Side-chain swaps in a nanobody designed against a DUF2007 protein

The target was a DUF2007 domain-containing protein from an Acidimicrobiia bacterium.

Target sequence, possibly a single domain of the protein: MSDDIVEIARYFNIIEGEVACAQLRAEGINAYLKTDNAGGVHPELNFTRGARLMVLAADEERATQIVEAE

Starting nanobody, numbered sequentially along the chain: QVQLQESGGGLVQAGGSLRLSCTVSGRIISASALGWFRQAAGKGREFVAAMRVLSEKTYHTDSVKGRFTISKDSAKNTMYLQMNSLKPEDTAVYYCAHNPFLDDPTRPEYYENWGQGTQVTVSS

Here is the predicted structure of the unmutated complex.
Amino acid sequence: MSDDIVEIARYFNIIEGEVACAQLRAEGINAYLKTDNAGGVHPELNFTRGARLMVLAADEERATQIVEAE
Amino acid sequence: QVQLQESGGGLVQAGGSLRLSCTVSGRIISASALGWFRQAAGKGREFVAAMRVLSEKTYHTDSVKGRFTISKDSAKNTMYLQMNSLKPEDTAVYYCAHNPFLDDPTRPEYYENWGQGTQVTVSS
């Protein structure tokens, strides 16, 4: 349960998602960005728009507060 | 999948108050936003107010600051727009909407789910 991965934010501009992901990692939060256009490796995954910021469920509230502050 | 339904519109005299409700169903992301927009006859859809779902940070267009308050009741999955000191210029169809993006919550192009609208008419 606490190890589940959840989407906490979505960014229309992938660069803003990359900045947010780096910010969370600098705060010690395990985070990664899930995108539909990851260099064309899986073009069949392009059906979800934007960049999705993923964290552990245990970090959801803290991570959300951090990214919304900026 | 996210569905929204407005209620609470009606006819009210200038200076009066009205509270709109927006019932939300479906899954929404923590850093998403819920917003209110309005459209007067013959005009485009205009931003009124928005709230971040988790943090509850609020945004208001200048013409409604101090008069309109956005809030929510998470137990009822309902967002509210309390409208006080109403003016005839507030007359419009009011829409609630959901924006899955963390991007600027005042821009209607980021909102992906919209309600059917509820008419608010302010008479002098």

All structures and binding effects described here were predicted by computation, and none was measured in a laboratory.

Mutant 1. When A31V+S55F was applied to the nanobody, predicted binding stayed about level. In CDR1, Val31 touched the target's Ile8, Ala9 and Thr64 but lacked Ala31's backbone hydrogen bond to Ile8. In CDR2, Phe55 traded serine's hydrogen bond with target Glu68 for contact with Gln65 and Glu68. Binder Ile29 and Ser30 lost interactions while Asp103 gained some, so the changes may have cancelled. The starting design remained the template, the best design so far and the basis for the next swaps.

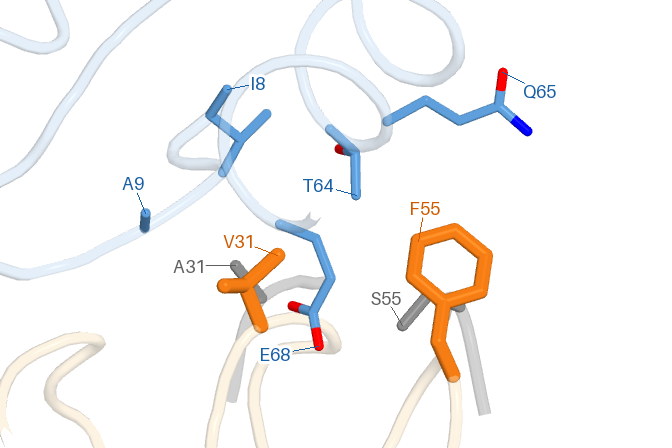
A31V+S55F near target Ile8, Ala9, Thr64, Gln65 and Glu68, with old side chains in gray, new ones in orange and target residues in blue. These views use one predicted model apiece and draw its polar contacts as dashes; the discussion ignores those that don't recur across predictions.

Mutant 2. Adding S30N+D103G was predicted to make binding tighter. Asn30 kept serine's hydrogen bond to target Glu60 and its contact with Thr64, and the longer side chain also lay against Glu60. In CDR3, Asp103 had touched target Phe12 and hydrogen-bonded to its backbone, but it sat near the similarly charged Glu16. Gly103 made no lasting contact. Relief from that repulsion, a closer fit at position 30, or both could explain the gain. This mutant became the template.

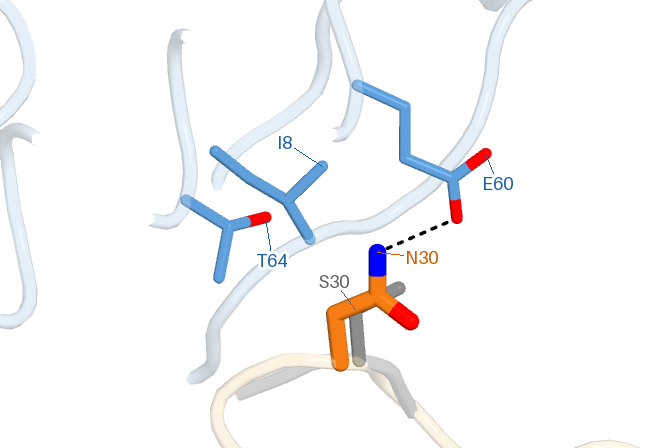
S30N beside target Ile8, Glu60 and Thr64.

Mutant 3. The binder was changed by R52Y+P100F, and a severe impairment of predicted binding followed. Arg52 in CDR2 had only grazed target Glu68, while Pro100 in CDR3 had rested against Arg10. The mutant could not be placed reliably on the target, so its contacts offered no explanation. Proline restricts the backbone, and replacing it may have disturbed the shape of CDR3. Neither swap was kept.

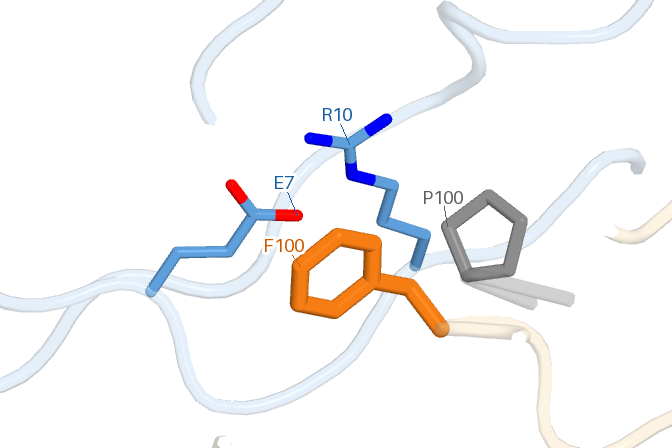
P100F with target Glu7 and Arg10.

Mutant 4. With I29P+S55T applied, predicted binding fell steeply. Binder Ile29 had lain along the target strand at Glu7, Ile8 and Ala9, whereas Pro29 no longer reached Ala9. Thr55 preserved serine's hydrogen bond to target Glu68. The visible loss was therefore in CDR1, where proline may have both covered less of the strand and bent the loop unfavorably. The template stayed as it was.

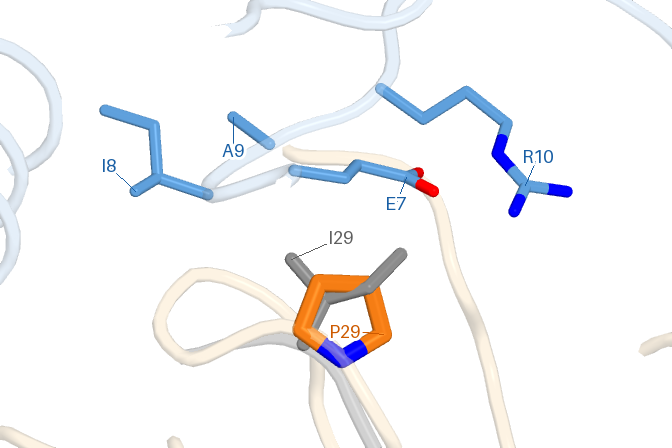
I29P along target Glu7, Ile8, Ala9 and Arg10.

Mutant 5. Adding A31S+S55T was expected to weaken binding. Ser31 retained alanine's backbone hydrogen bond to target Ile8 and its contacts with Ala9 and Glu68, and added a side-chain bond to the Ile8 backbone. Thr55 still hydrogen-bonded to Glu68 and also leaned against it. These contacts did not explain the decline, although a hydroxyl must shed water to enter an interface, and a new bond does not always repay that cost. Both swaps were dropped.

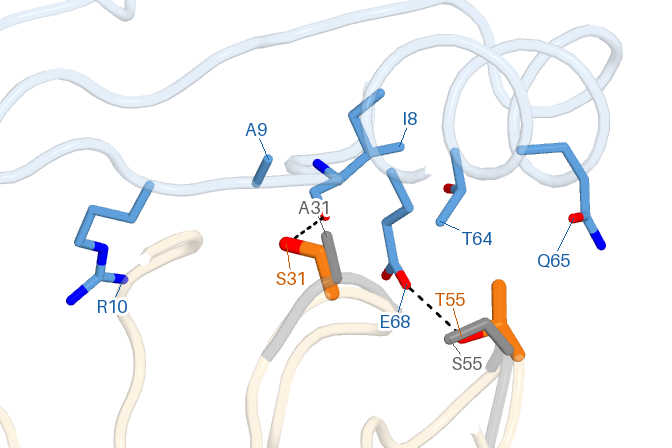
A31S+S55T among target Ile8, Ala9, Arg10, Thr64 and Glu68.

Mutant 6. The swaps L54V+R107I brought an enhancement of predicted binding. In CDR2, the shorter Val54 sat against Thr64 on the target helix, as leucine had. Position 107 in CDR3 stayed clear of the target as either arginine or isoleucine. Elsewhere, binder Ile29 gained contact with target Arg10, and binder Ser55 lost its hydrogen bond to Glu68. The contacts gave no clear cause, though a small adjustment of the loops was plausible. This mutant became the template.

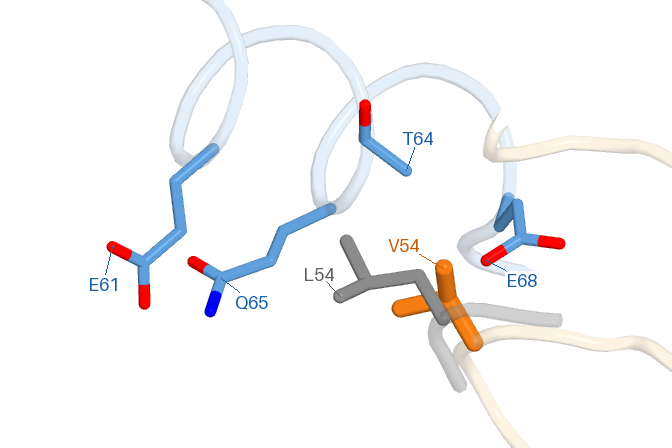
L54V facing target Glu61, Thr64, Gln65 and Glu68.

Mutant 7. When I29L+P100V was applied, predicted binding dropped sharply. Ile29 had spanned target Glu7 through Arg10, but Leu29 met only Glu7 and Ala9. Val100 scarcely reached Arg10, where proline had rested, and binder Asn30 lost a hydrogen bond that it made to target Thr64 in the template. Both swaps preserved nonpolar character, which suggested that shape mattered along this strand. Neither was carried forward.

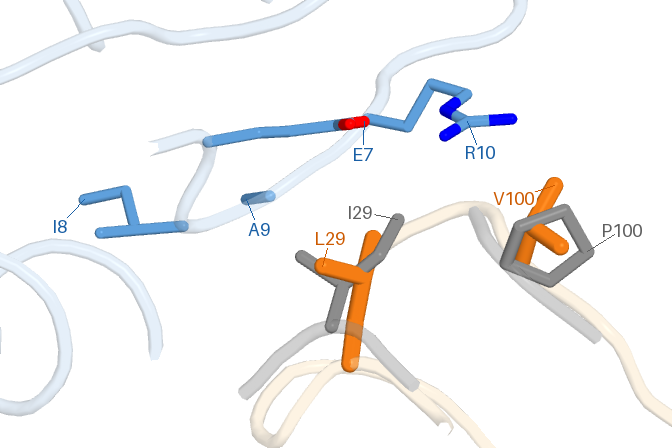
I29L+P100V along target Glu7, Ile8, Ala9 and Arg10.

Mutant 8. Adding S55R+F101W made the modelled binding weaker. Unlike the marginal Ser55, Arg55 lay against target Glu68 and hydrogen-bonded to its backbone, while binder Arg52 gained a salt bridge to Glu68. In CDR3, Trp101 kept phenylalanine's contacts with target Arg10, Tyr11 and Phe12 but touched Gly50 in place of Arg49. Arg49 also lost its backbone hydrogen bond with binder Glu109 and its salt bridge with binder Glu112. Those losses may have outweighed the gains, and the template was retained.

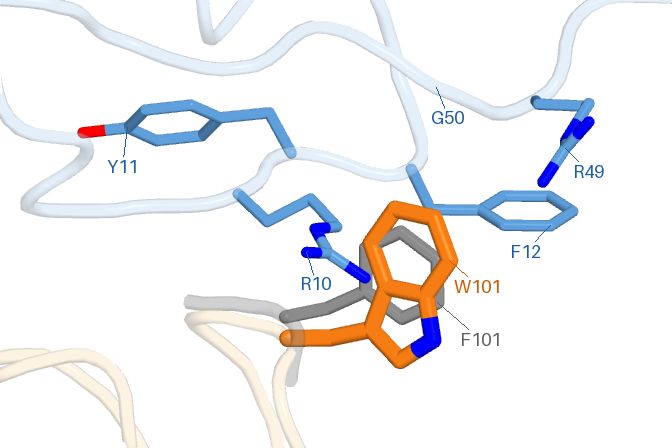
F101W among target Arg10, Tyr11, Phe12, Arg49 and Gly50.

Mutant 9. The binder received A31N+S55Y, and the predicted result was a large impairment. Asn31 hydrogen-bonded to the backbone of target Ile8, but alanine's backbone-to-backbone bond was gone. Tyr55 settled against target Glu68. Nearby, binder Ile29 lost touch with Ile8 and Arg10, and binder Asn30 fitted less closely against Glu60. As with valine earlier, a bulkier residue at position 31 seemed to unseat CDR1, though it was again paired with an aromatic at 55. The mutant was set aside.

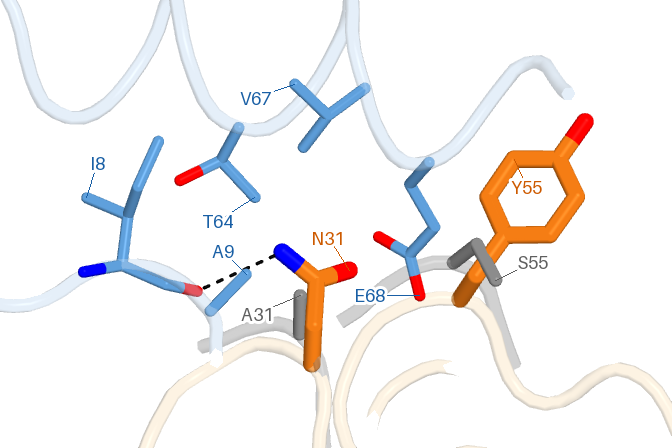
A31N+S55Y near target Ile8, Ala9, Thr64, Val67 and Glu68.

Mutant 10. With I29F+N30Y applied, predicted binding went far down. Phe29 touched target Glu7 and Arg10 but missed Ile8 and Ala9 between them. Tyr30 kept contact with Thr64 while giving up asparagine's hydrogen bonds to Glu60 and Thr64. Two adjacent rings probably fitted poorly where CDR1 met the strand and helix. Binder Ser55 regained its bond to target Glu68, evidently without compensating. The template was unchanged.

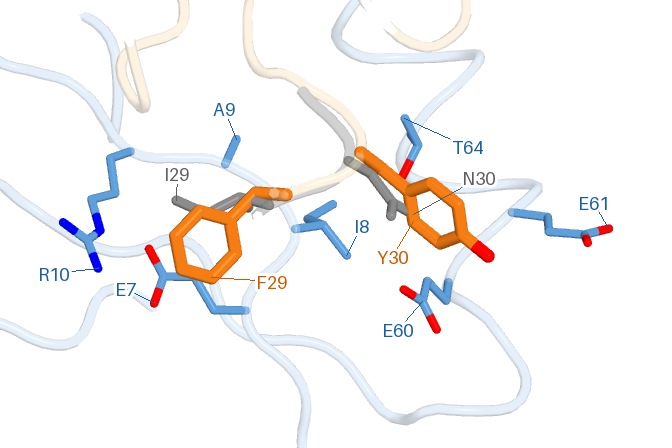
I29F+N30Y beside target Glu7, Ile8, Ala9, Arg10, Glu60 and Thr64.

Mutant 11. Adding R52H+F101M was predicted to make binding much weaker. His52, like arginine, only brushed target Glu68. Met101 still reached Arg10, Tyr11 and Phe12 but, like tryptophan, exchanged Arg49 for Gly50. Binder Glu109 and Glu112 again lost their hold on target Arg49. This recurrence suggested that phenylalanine's ring helped seat CDR3 against that target loop. Both swaps were discarded.

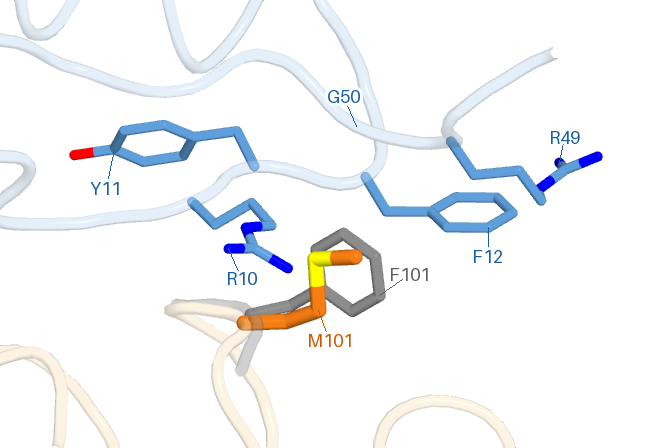
F101M among target Arg10, Tyr11, Phe12, Arg49 and Gly50.

Mutant 12. The change N30D+R52F led to an impairment of computed binding. Asp30 still touched target Glu60 and Thr64 and hydrogen-bonded to Thr64. However, it replaced asparagine's hydrogen bond to Glu60 with a close approach of two negative charges. Phe52 remained as peripheral to target Glu68 as arginine had been. Repulsion at position 30 was the likelier cause, though removing Arg52 may have contributed. The template stood.

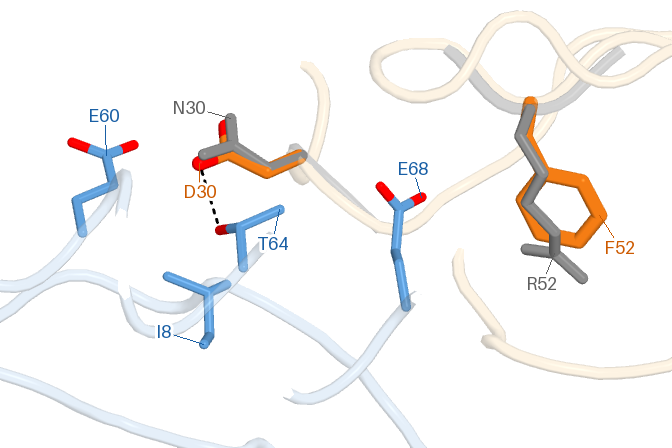
N30D+R52F near target Ile8, Glu60, Thr64 and Glu68.

Mutant 13. When N30W+Y110N was applied, predicted binding declined heavily. Trp30 hydrogen-bonded to target Glu60 and spread across Glu60, Glu61 and Thr64, but lacked asparagine's bond to Thr64. In CDR3, Asn110 still touched target Phe12, though without tyrosine's aromatic surface. Binder Ile29 lost contact with Arg10, and binder Glu112 no longer lay against Arg49. Wider coverage of the helix apparently could not offset a poorer fit elsewhere. Neither swap was kept.

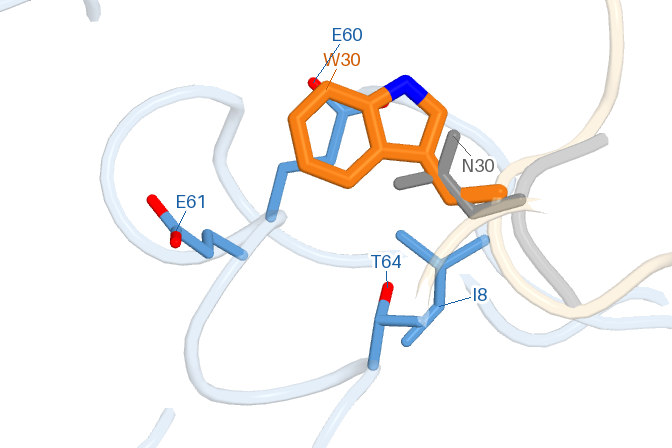
N30W beside target Ile8, Glu60, Glu61 and Thr64.

Mutant 14. Adding L102Y+Y110I was expected to loosen binding. In CDR3, Tyr102 preserved leucine's backbone hydrogen bond to target Arg10 and its contact with Tyr11, but met the charged Glu68 instead of the nonpolar Val67. Ile110 did not hold on to target Phe12. Binder Pro100 also drew away from Arg10, and Glu109 and Glu112 lost contacts with target Arg49. Either swap could have unsettled CDR3, and the template was retained.

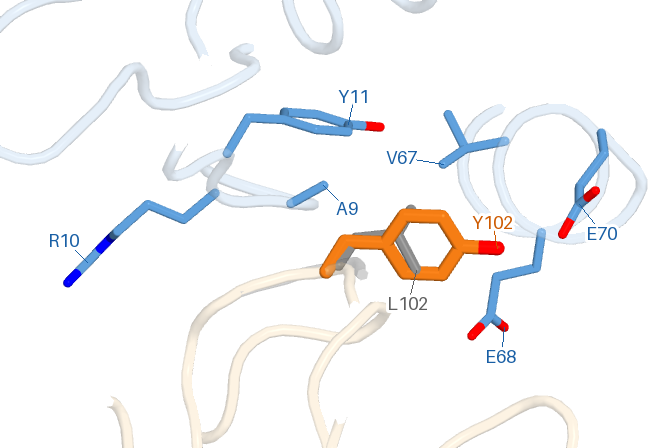
L102Y near target Ala9, Arg10, Tyr11, Val67 and Glu68.

Mutant 15. The binder was changed by N30D+Y110E, and predicted binding was impaired. Asp30 again kept the hydrogen bond to target Thr64 while placing its charge near Glu60. Glu110 gave up tyrosine's contact with Phe12 and only skimmed target Arg49, forming no salt bridge. A second decline with Asp30 supported the idea that this acidic site preferred a neutral hydrogen-bond donor, although the swap was never tested alone. The mutant was not adopted.

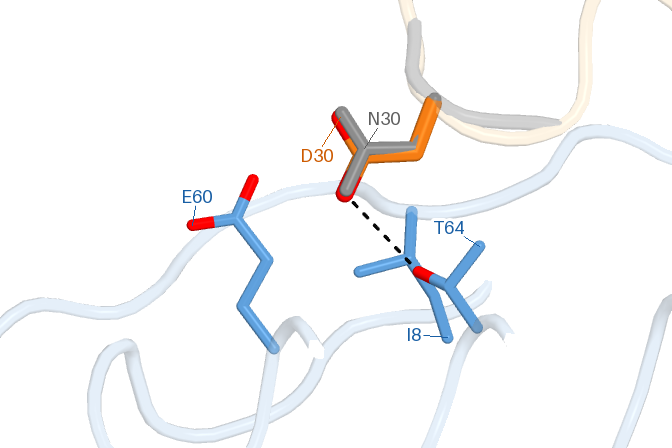
N30D beside target Ile8, Glu60 and Thr64.

Mutant 16. With F101L+Y110I applied, modelled binding went down substantially. Leu101 maintained contact with target Arg10, Tyr11 and Phe12 but lost Arg49, and Ile110 again failed to engage Phe12. Binder Glu109 and Glu112 lost contacts with Arg49, while binder Ser55 recovered its hydrogen bond to Glu68. Aliphatic side chains seemed poor substitutes for the two rings on this aromatic and arginine-bearing surface. The template stayed in place.

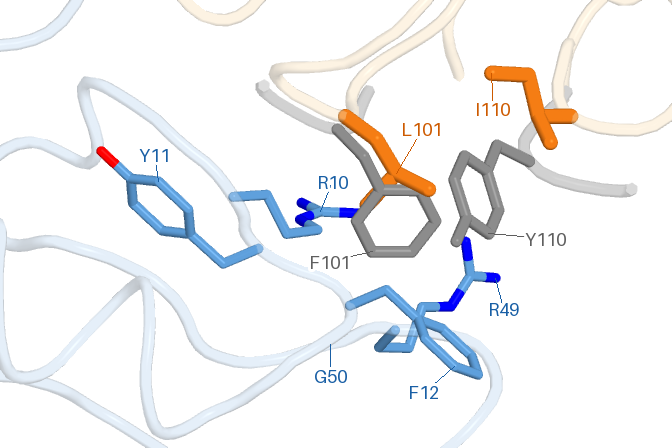
F101L+Y110I among target Arg10, Tyr11, Phe12, Arg49 and Gly50.

Mutant 17. Adding S55E+Y110F was predicted to make binding weaker. Glu55 came closer to target Glu68 than serine had and formed a backbone hydrogen bond with it, but also brought like charges together. Phe110 preserved tyrosine's contact with target Phe12, yet binder Glu109 lost its backbone hydrogen bond to Arg49. Charge repulsion, the missing tyrosine hydroxyl or both may have been responsible. These swaps were dropped.

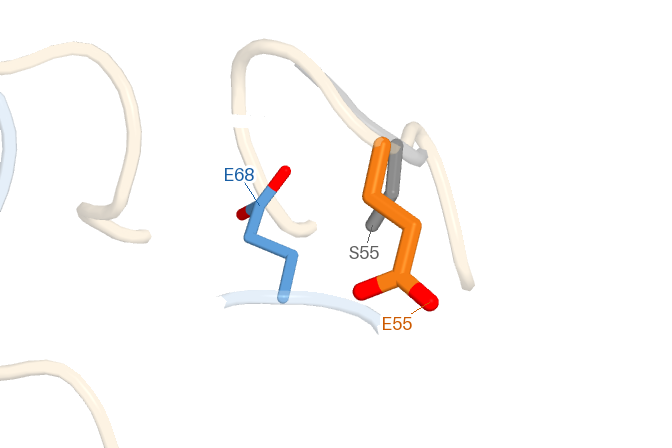
S55E next to target Glu68.

The best design overall was mutant 6, which carried S30N+L54V+D103G+R107I. It was predicted to bind far better than the starting nanobody, and its interface was modelled with confidence.

Final sequence: QVQLQESGGGLVQAGGSLRLSCTVSGRIINASALGWFRQAAGKGREFVAAMRVVSEKTYHTDSVKGRFTISKDSAKNTMYLQMNSLKPEDTAVYYCAHNPFLGDPTIPEYYENWGQGTQVTVSS

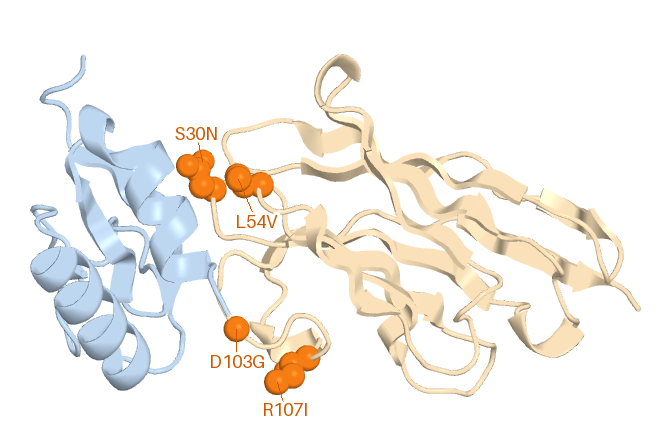
The final complex, with the target in pale blue, the nanobody in pale orange and the side chains that differ from the start as orange spheres.

The predictions favored a binder that gripped the target's Glu7 to Phe12 stretch with two loops, although the paired swaps left each single-position preference an inference. In CDR1, they favored Ile29 lying along the strand and a small Ala31 with its backbone bonded to target Ile8. Between these, the neutral amide of Asn30 suited target Glu60 and Thr64. In CDR2, a compact nonpolar Val54 was enough to meet Thr64.

In CDR3, the favored residues were Pro100 against target Arg10, Phe101 reaching from Arg10, Tyr11 and Phe12 to Arg49, and Leu102 bonding to the Arg10 backbone while touching Tyr11 and Val67. Binder Tyr110 supplied a ring against target Phe12, and binder Glu109 and Glu112 held Arg49 through a backbone hydrogen bond and a salt bridge. Gly103 and Ile107 accompanied the gains without lasting target contact.

The predictions argued against acidic side chains near target Glu16, Glu60 or Glu68, bulky rings at binder position 30, and replacements for Ile29, Pro100, Phe101 or Tyr110, even chemically similar ones. Extra contacts with target Glu68 brought no net predicted gain. Preserving the fit along the strand and at Arg49 appeared to matter more.